# Designing a minibinder for a peptidase

The target is a peptidase from Actinomycetota.

Target sequence: MINLALDHVPYESCGLFAGPPGSMYVDTFFPIENVAPPERRREIYTLDGVGQLDAEKSADAAGSSILGVMHSHTHTLAYPSPTDVADAARFDEFGVWVFLIVSLEHPEPYMRAFRIRDAVIKEVPVAVEPG

Starting binder: QNSPYSKKEAERLTFRRQKKQARQFLLEEIEDMESGIFSASPPAIVKNENLVKFLEVNLEKFKNEPELRSLIKKALKLVKERLRKIKAQ

Computed backbone of the complex, before any changes:
Amino acid sequence: MINLALDHVPYESCGLFAGPPGSMYVDTFFPIENVAPPERRREIYTLDGVGQLDAEKSADAAGSSILGVMHSHTHTLAYPSPTDVADAARFDEFGVWVFLIVSLEHPEPYMRAFRIRDAVIKEVPVAVEPG
Amino acid sequence: QNSPYSKKEAERLTFRRQKKQARQFLLEEIEDMESGIFSASPPAIVKNENLVKFLEVNLEKFKNEPELRSLIKKALKLVKERLRKIKAQ
């Protein structure tokens, strides 16, 4: 359902990803600083607001659209947290963004993708294009 | 290094994002409703009634956006027809 055509999947970064409007094809990633308090960063991701606006502007200039957000869970599985659900309500009220979540709880990272609408979580299949 | 966005520019970028999200949502909902496949369960009735209310709020929010208004009106027509069919069963 969502295709990742990135040269490098940034497992430990957070940010917004983009591609052609109306597509599920990701060709761009905008890393954005996590501004959550240091003591909360293991459980909370708060994207820098200036960084979010920079990403929106860059996507507009390139004729692309922001398709979703990526972040990692250091100690838990790749599934939306209550904070992720709250972020969806705040930044994605129409429930069309894909939340790409990487779990780092085990030595081998894994990722899953979801859409979140009215607190209802639906998984989206992920495909990674070969380099 | 980067100057902070003015309040006006930040609001403009946010509204552009909201318009793109709304358009995508509306096109997906219209396609789903035009498929003719739907649940008639009590939870589905509540979900569709909530969708009517959500669409009505967004009709006002996007009152100066002709394309979005047209899509919202089409979605409203479709969901109200779906509710009529469910309640007739």

All structures and binding effects described here are computed, not measured.

## Step 1

Problem: What is the likely effect of changing binder glutamine 21 to glutamate and lysine 47 to arginine?

Solution: A predicted gain in binding. Both substitutions are kept, making this the reference, the best design so far. Gln21, in the binder's first helix, hydrogen-bonded to the backbone of target Phe91. Glu21 gives that up but still rests on the target's Phe94 and Val96, and adds packing and a hydrogen bond with Trp97. This may outweigh the like charge of target Asp92 nearby. In the second helix, Arg47 grazes target Asp118, where lysine made no lasting contact.

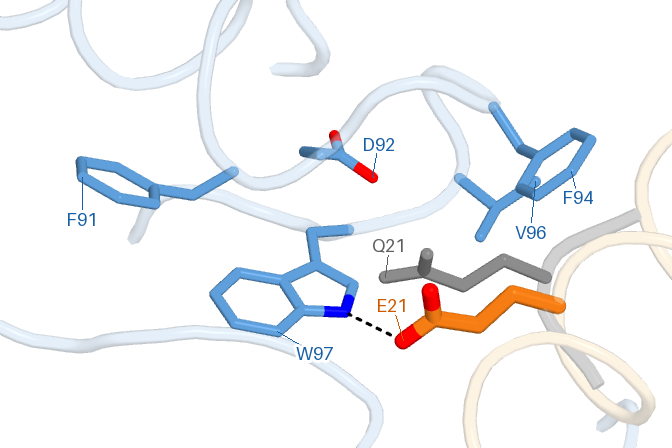
Glutamine 21 to glutamate near target Phe91, Asp92, Phe94, Val96 and Trp97, with the old side chain gray, the new one orange and target residues blue. The close-ups each come from a single predicted structure, whose polar contacts are dashed; the text counts only contacts that most of the models share.

## Step 2

Problem: Is changing binder tyrosine 5 to lysine and glutamate 9 to lysine enhancing, neutral or detrimental?

Solution: Strongly detrimental to predicted affinity. From a binder loop, Tyr5 lay against the target helix at Leu53, Asp54 and Lys57 and hydrogen-bonded to Asp54. Lys5 holds no steady contact, and binder Pro4 leaves target Val50. Lys9 also puts a positive charge beside target Lys57, which probably repels it.

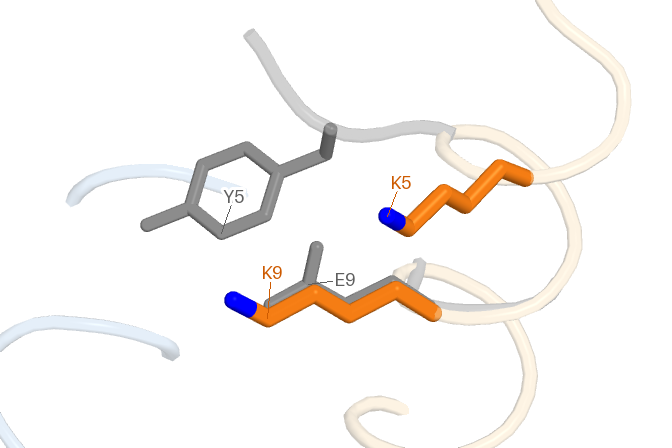
Tyrosine 5 to lysine and glutamate 9 to lysine, with the old binder overlaid on the new pose.

## Step 3

Problem: Does the binder bind better with its glutamine 18 changed to histidine and glutamine 24 to methionine?

Solution: No, predicted binding is about the same, and the reference stands. His18 settles against target Phe94, which glutamine only brushed. Met24 meets target Val96 just as glutamine did, so these first-helix positions seem to tolerate some variation.

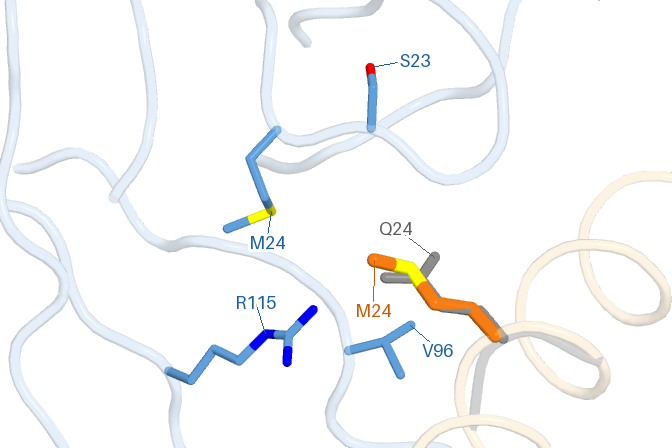
Glutamine 24 to methionine near target Val96 and Arg115.

## Step 4

Problem: Say whether changing binder leucine 13 to valine and arginine 17 to glutamine raises binding.

Solution: It doesn't; predicted binding falls sharply. The variant cannot be placed reliably, so only the old contacts offer clues. Leu13 lay against target Leu53 and Lys57, and Arg17 formed a salt bridge with target Glu56. Valine may be too short, and neutral glutamine cannot form that bridge.

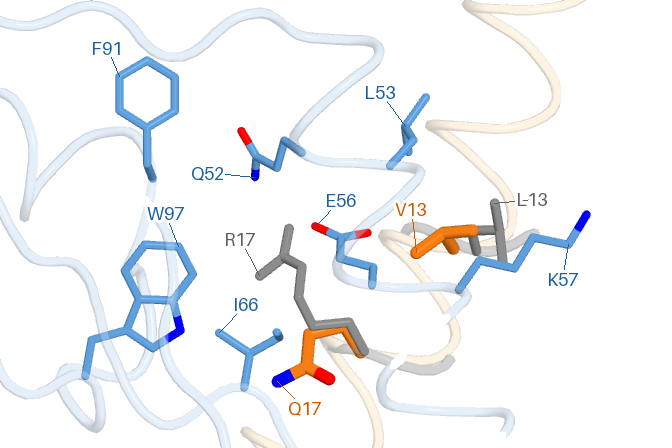
Leucine 13 to valine and arginine 17 to glutamine, overlaid on the reference pose near target Leu53, Glu56 and Lys57.

## Step 5

Problem: What is the likely effect of changing binder glutamate 21 to proline and glutamate 28 to aspartate?

Solution: Likely a large loss in binding, with no dependable pose. Proline cannot supply Glu21's hydrogen bond to target Trp97 and tends to disrupt helices. Glu28, further along the same helix, bridged target Arg115 and Arg117. Aspartate keeps the charge but may lack the reach.

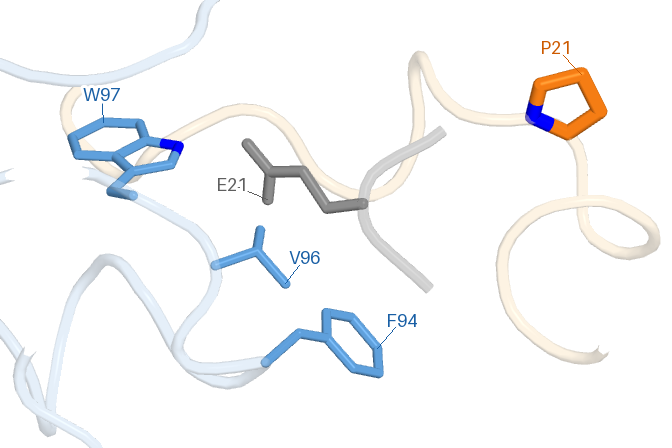
Glutamate 21 to proline, overlaid on the reference pose near target Phe94, Val96 and Trp97.

## Step 6

Problem: Is changing binder arginine 17 to lysine and alanine 22 to valine enhancing, neutral or detrimental?

Solution: Strongly detrimental in the prediction, and the binder's placement is uncertain. Lysine retains the charge that paired with target Glu56 but lacks arginine's broad hydrogen-bonding tip. Ala22 sat against target Phe94, where valine may be too bulky. Either substitution could be responsible.

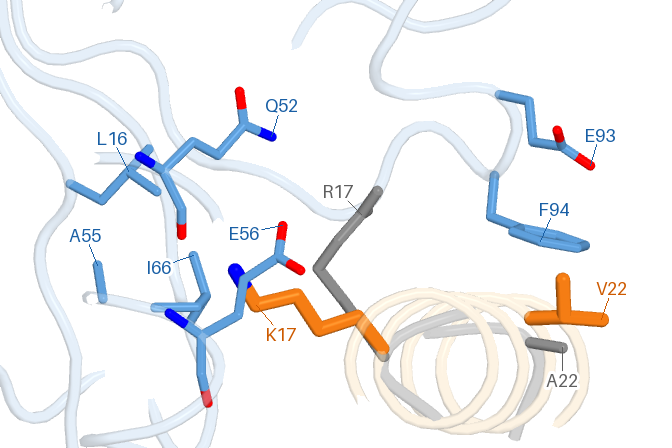
Arginine 17 to lysine and alanine 22 to valine, overlaid on the reference pose near target Glu56, Ile66 and Phe94.

## Step 7

Problem: Does the binder bind better with its tyrosine 5 changed to phenylalanine and phenylalanine 54 to glutamine?

Solution: No, it is predicted to bind worse. Phe5 still lies on the target helix but, lacking a hydroxyl, loses the hydrogen bonds to Asp54. Gln54, in the binder's second helix, only skims target Phe94, against which the old ring packed. Binder Glu21 and Asn58 also lose hold of that residue. A new salt bridge from binder Glu9 to target Lys57 apparently cannot compensate.

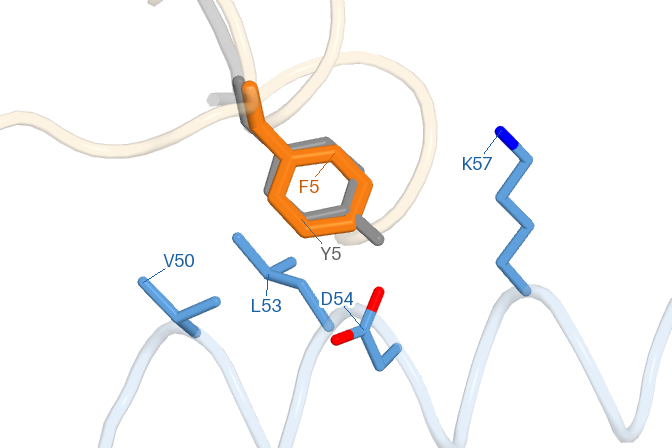
Tyrosine 5 to phenylalanine near target Val50, Leu53, Asp54 and Lys57.

## Step 8

Problem: Say whether changing binder glutamate 21 to methionine and lysine 61 to glutamate raises binding.

Solution: It doesn't; computed binding drops steeply, and no trustworthy pose emerges. Methionine suits nonpolar surfaces but is a poor replacement for Glu21's hydrogen bond to target Trp97. Lys61, in the second helix, formed a salt bridge with target Glu93, so reversing its charge probably turns attraction into repulsion.

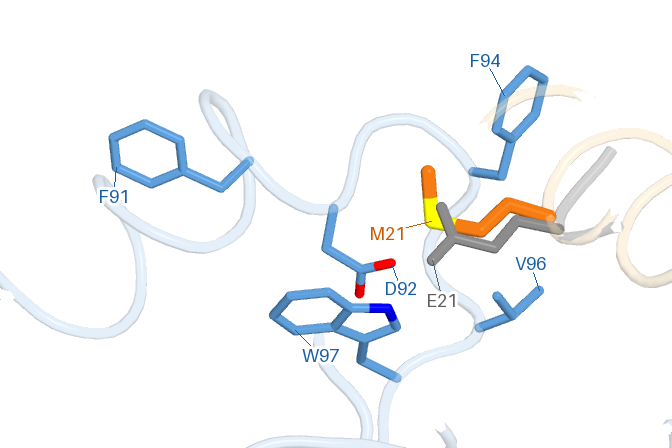
Glutamate 21 to methionine, overlaid on the reference pose near target Asp92, Phe94, Val96 and Trp97.

## Step 9

Problem: What is the likely effect of changing binder alanine 10 to phenylalanine and glutamine 24 to histidine?

Solution: Likely a loss in binding. Phe10 touches target Leu53 and His24 touches target Val96, as their predecessors did. The contacts do not explain the decline.

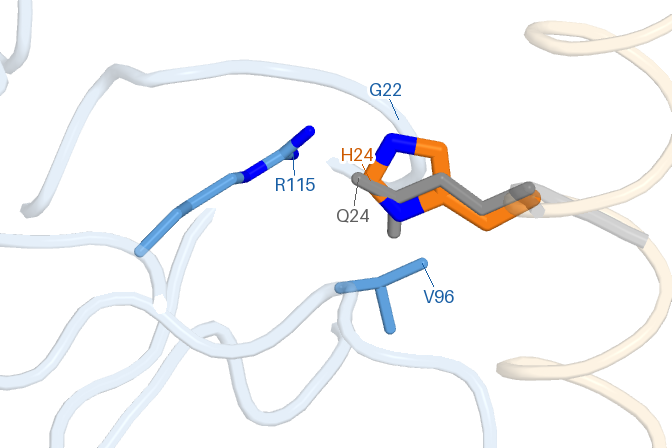
Glutamine 24 to histidine near target Val96 and Arg115.

## Step 10

Problem: Is changing binder phenylalanine 25 to isoleucine and asparagine 58 to valine enhancing, neutral or detrimental?

Solution: Strongly detrimental to modelled affinity, leaving the pose unresolved. Phe25 and Asn58 pressed on target Phe94 from separate helices. Both replacements are hydrophobic, but they branch close to the backbone and may fit poorly around that ring.

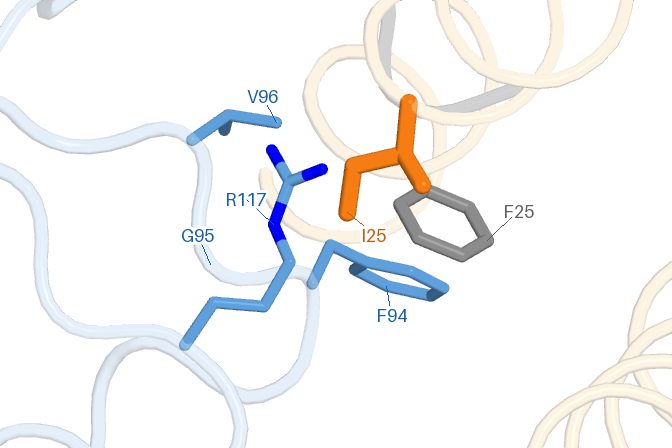
Phenylalanine 25 to isoleucine, overlaid on the reference pose near target Phe94, Val96 and Arg117.

## Step 11

Problem: Does the binder bind better with its leucine 13 changed to aspartate and lysine 20 to threonine?

Solution: No, far worse by prediction, with no reliable placement. Aspartate puts a charge where Leu13 covered the nonpolar target Leu53. Lys20, in the first helix, bridged to target Asp60 and hydrogen-bonded to the backbone of target Ser64. Short, neutral threonine is unlikely to replace either interaction.

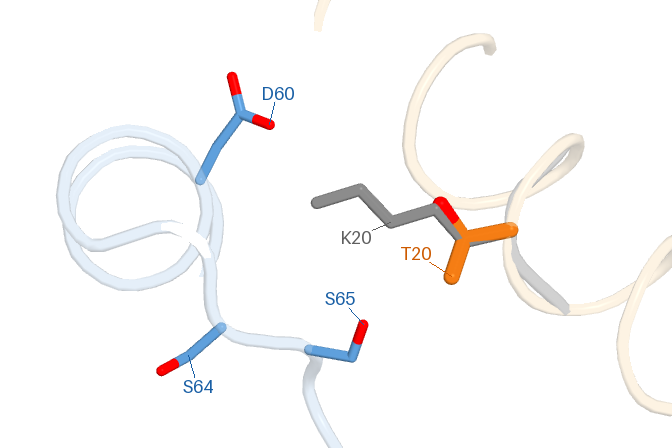
Lysine 20 to threonine, overlaid on the reference pose near target Asp60, Ser64 and Ser65.

## Step 12

Problem: Say whether changing binder lysine 20 to methionine and glutamate 29 to phenylalanine raises binding.

Solution: It doesn't; expected binding is much lower, and the arrangement of the complex is unclear. Methionine roughly matches lysine's length but has no charge for target Asp60. Phenylalanine likewise cannot keep Glu29's salt bridge to target Arg117. Losing these charge pairs plausibly explains the result.

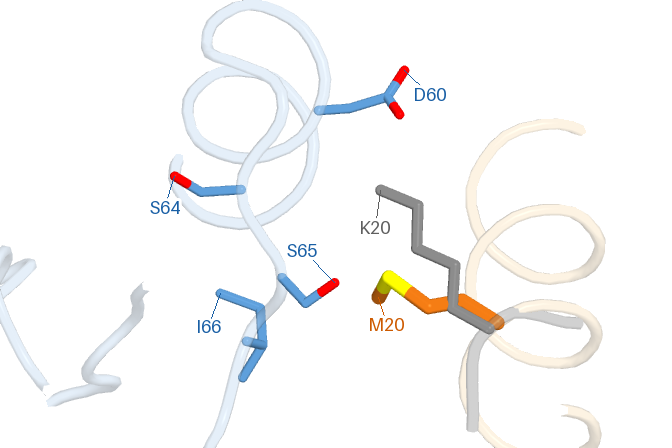
Lysine 20 to methionine, overlaid on the reference pose near target Asp60, Ser64 and Ile66.

## Step 13

Problem: What is the likely effect of changing binder leucine 13 to isoleucine and glutamine 18 to leucine?

Solution: Likely a gain in binding, and this design becomes the reference. Ile13 keeps leucine's contacts with target Leu53 and Lys57 and adds Glu56. Leu18 packs against target Glu93 and Phe94, which glutamine scarcely reached. Binder Arg17 also picks up target Ile66. Fuller packing with the charge pairs intact probably helps, though neither substitution can be credited alone.

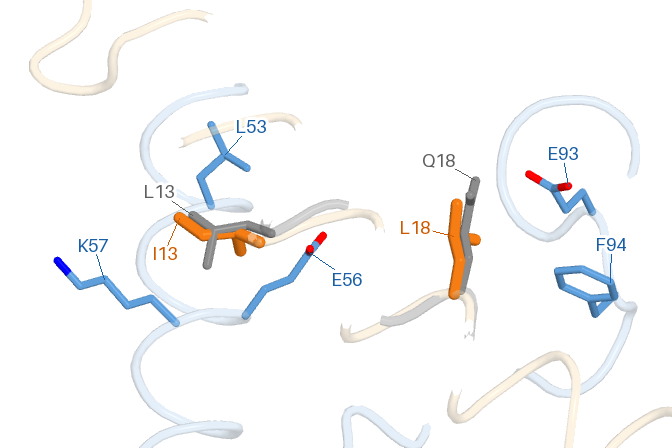
Leucine 13 to isoleucine and glutamine 18 to leucine near target Leu53, Glu56, Lys57, Glu93 and Phe94.

## Step 14

Problem: Is changing binder glutamate 21 to valine and arginine 47 to asparagine enhancing, neutral or detrimental?

Solution: Strongly detrimental to computed affinity. Val21 stays on target Phe94 and Val96 and removes the like charge near Asp92, but loses Trp97 entirely. Arg47 forms a salt bridge with target Asp118 in the current reference, whereas Asn47 makes no stable contact. Binder Glu28 also loses its bridge to target Arg117. These polar losses seem to outweigh a new contact between binder Phe25 and target Val96.

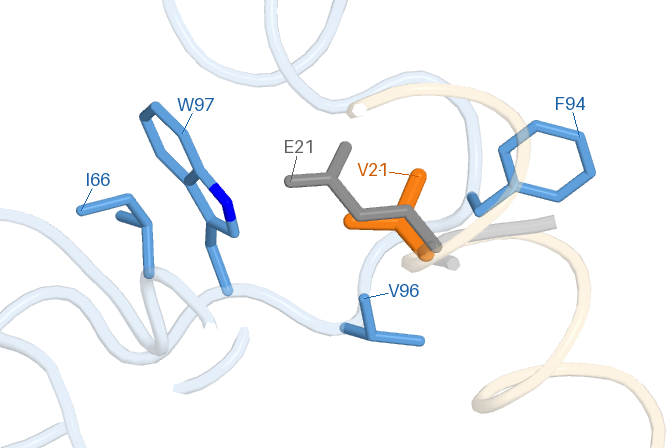
Glutamate 21 to valine near target Ile66, Phe94, Val96 and Trp97.

## Step 15

Problem: Does the binder bind better with its glutamate 28 changed to aspartate and phenylalanine 54 to serine?

Solution: No, predicted binding is far worse, and the pose is in doubt. Asp28 may again fall short of target Arg115 and Arg117. Small, polar serine offers little of the surface that binder Phe54 laid against target Phe94, consistent with glutamine's weak contact in step 7.

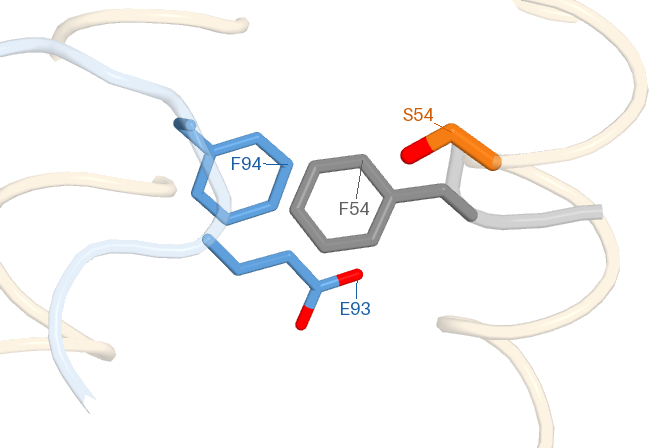
Phenylalanine 54 to serine near target Glu93 and Phe94.

## Step 16

Problem: Say whether changing binder glutamate 21 to glutamine and glutamate 29 to lysine raises binding.

Solution: It doesn't; it lowers predicted binding. Gln21 keeps its packing on target Phe94, Val96 and Trp97 but drops the hydrogen bond to Trp97. Lys29 replaces a salt bridge to target Arg117 with a likely repulsion. Binder Arg17 trades target Ile66 for Phe91 and Trp97, while binder Tyr5 and Ile13 lose their packing on target Lys57.

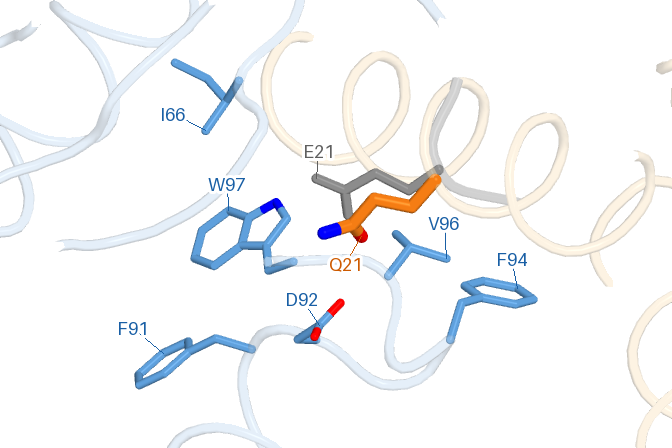
Glutamate 21 to glutamine near target Phe91, Asp92, Phe94, Val96 and Trp97.

## Step 17

Problem: What is the likely effect of changing binder glutamate 21 to valine and glutamate 28 to aspartate?

Solution: Likely a large loss in binding. Val21 again misses target Trp97. Asp28 holds neither target Arg115 nor Arg117, supporting the inference that aspartate is too short here. Contacts also disappear elsewhere, including binder Lys20's hydrogen bond to target Ser64.

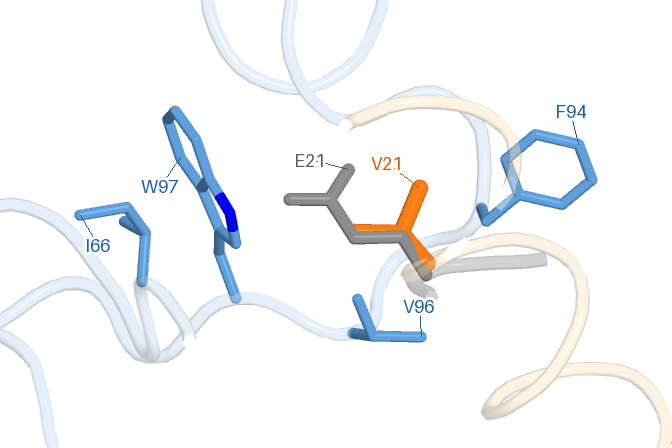
Glutamate 21 to valine near target Ile66, Phe94, Val96 and Trp97.

## What this target wants from a binder

The best design comes from step 13. It carries leucine 13 to isoleucine, glutamine 18 to leucine, glutamine 21 to glutamate and lysine 47 to arginine. It is predicted to bind better than the start, with a confidently modelled interface.

Final binder: QNSPYSKKEAERITFRRLKKEARQFLLEEIEDMESGIFSASPPAIVRNENLVKFLEVNLEKFKNEPELRSLIKKALKLVKERLRKIKAQ

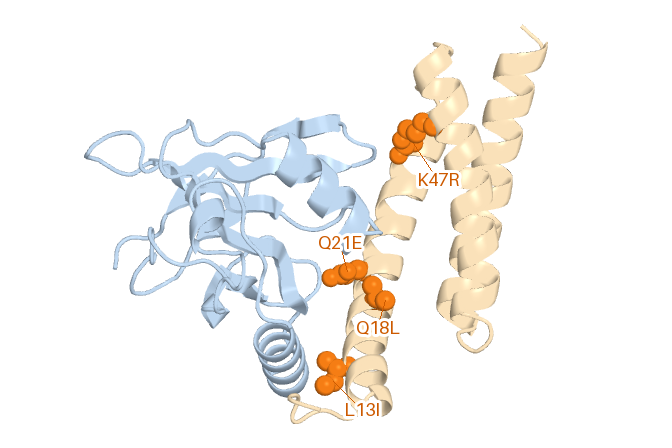
The final complex, with the target pale blue, the binder pale orange and side chains that differ from the start as orange spheres.

Substitutions were tested in pairs, so preferences at single positions remain inferences. The predictions favor close packing around target Phe94, with aromatic rings at binder positions 25 and 54, leucine at 18, and Ala22, Asn58 and Phe62 alongside. Glutamate at 21 adds a hydrogen bond to target Trp97. Against the target helix, they favor binder Tyr5, which both packs and hydrogen-bonds to Asp54, and binder Ile13 over Leu53.

Around these patches, the predictions favor long side chains of complementary charge. Binder Arg17 pairs with target Glu56, Arg16 and Lys20 with Asp60, Arg47 with Asp118, and Lys61 with Glu93. Binder Glu9 pairs with target Lys57, Glu28 with Arg115 and Arg117, and Glu29 with Arg117.

The predictions argue against reversing or removing these charges, shortening binder Glu28, putting proline in the first helix, or replacing the binder's interface rings with smaller or polar side chains.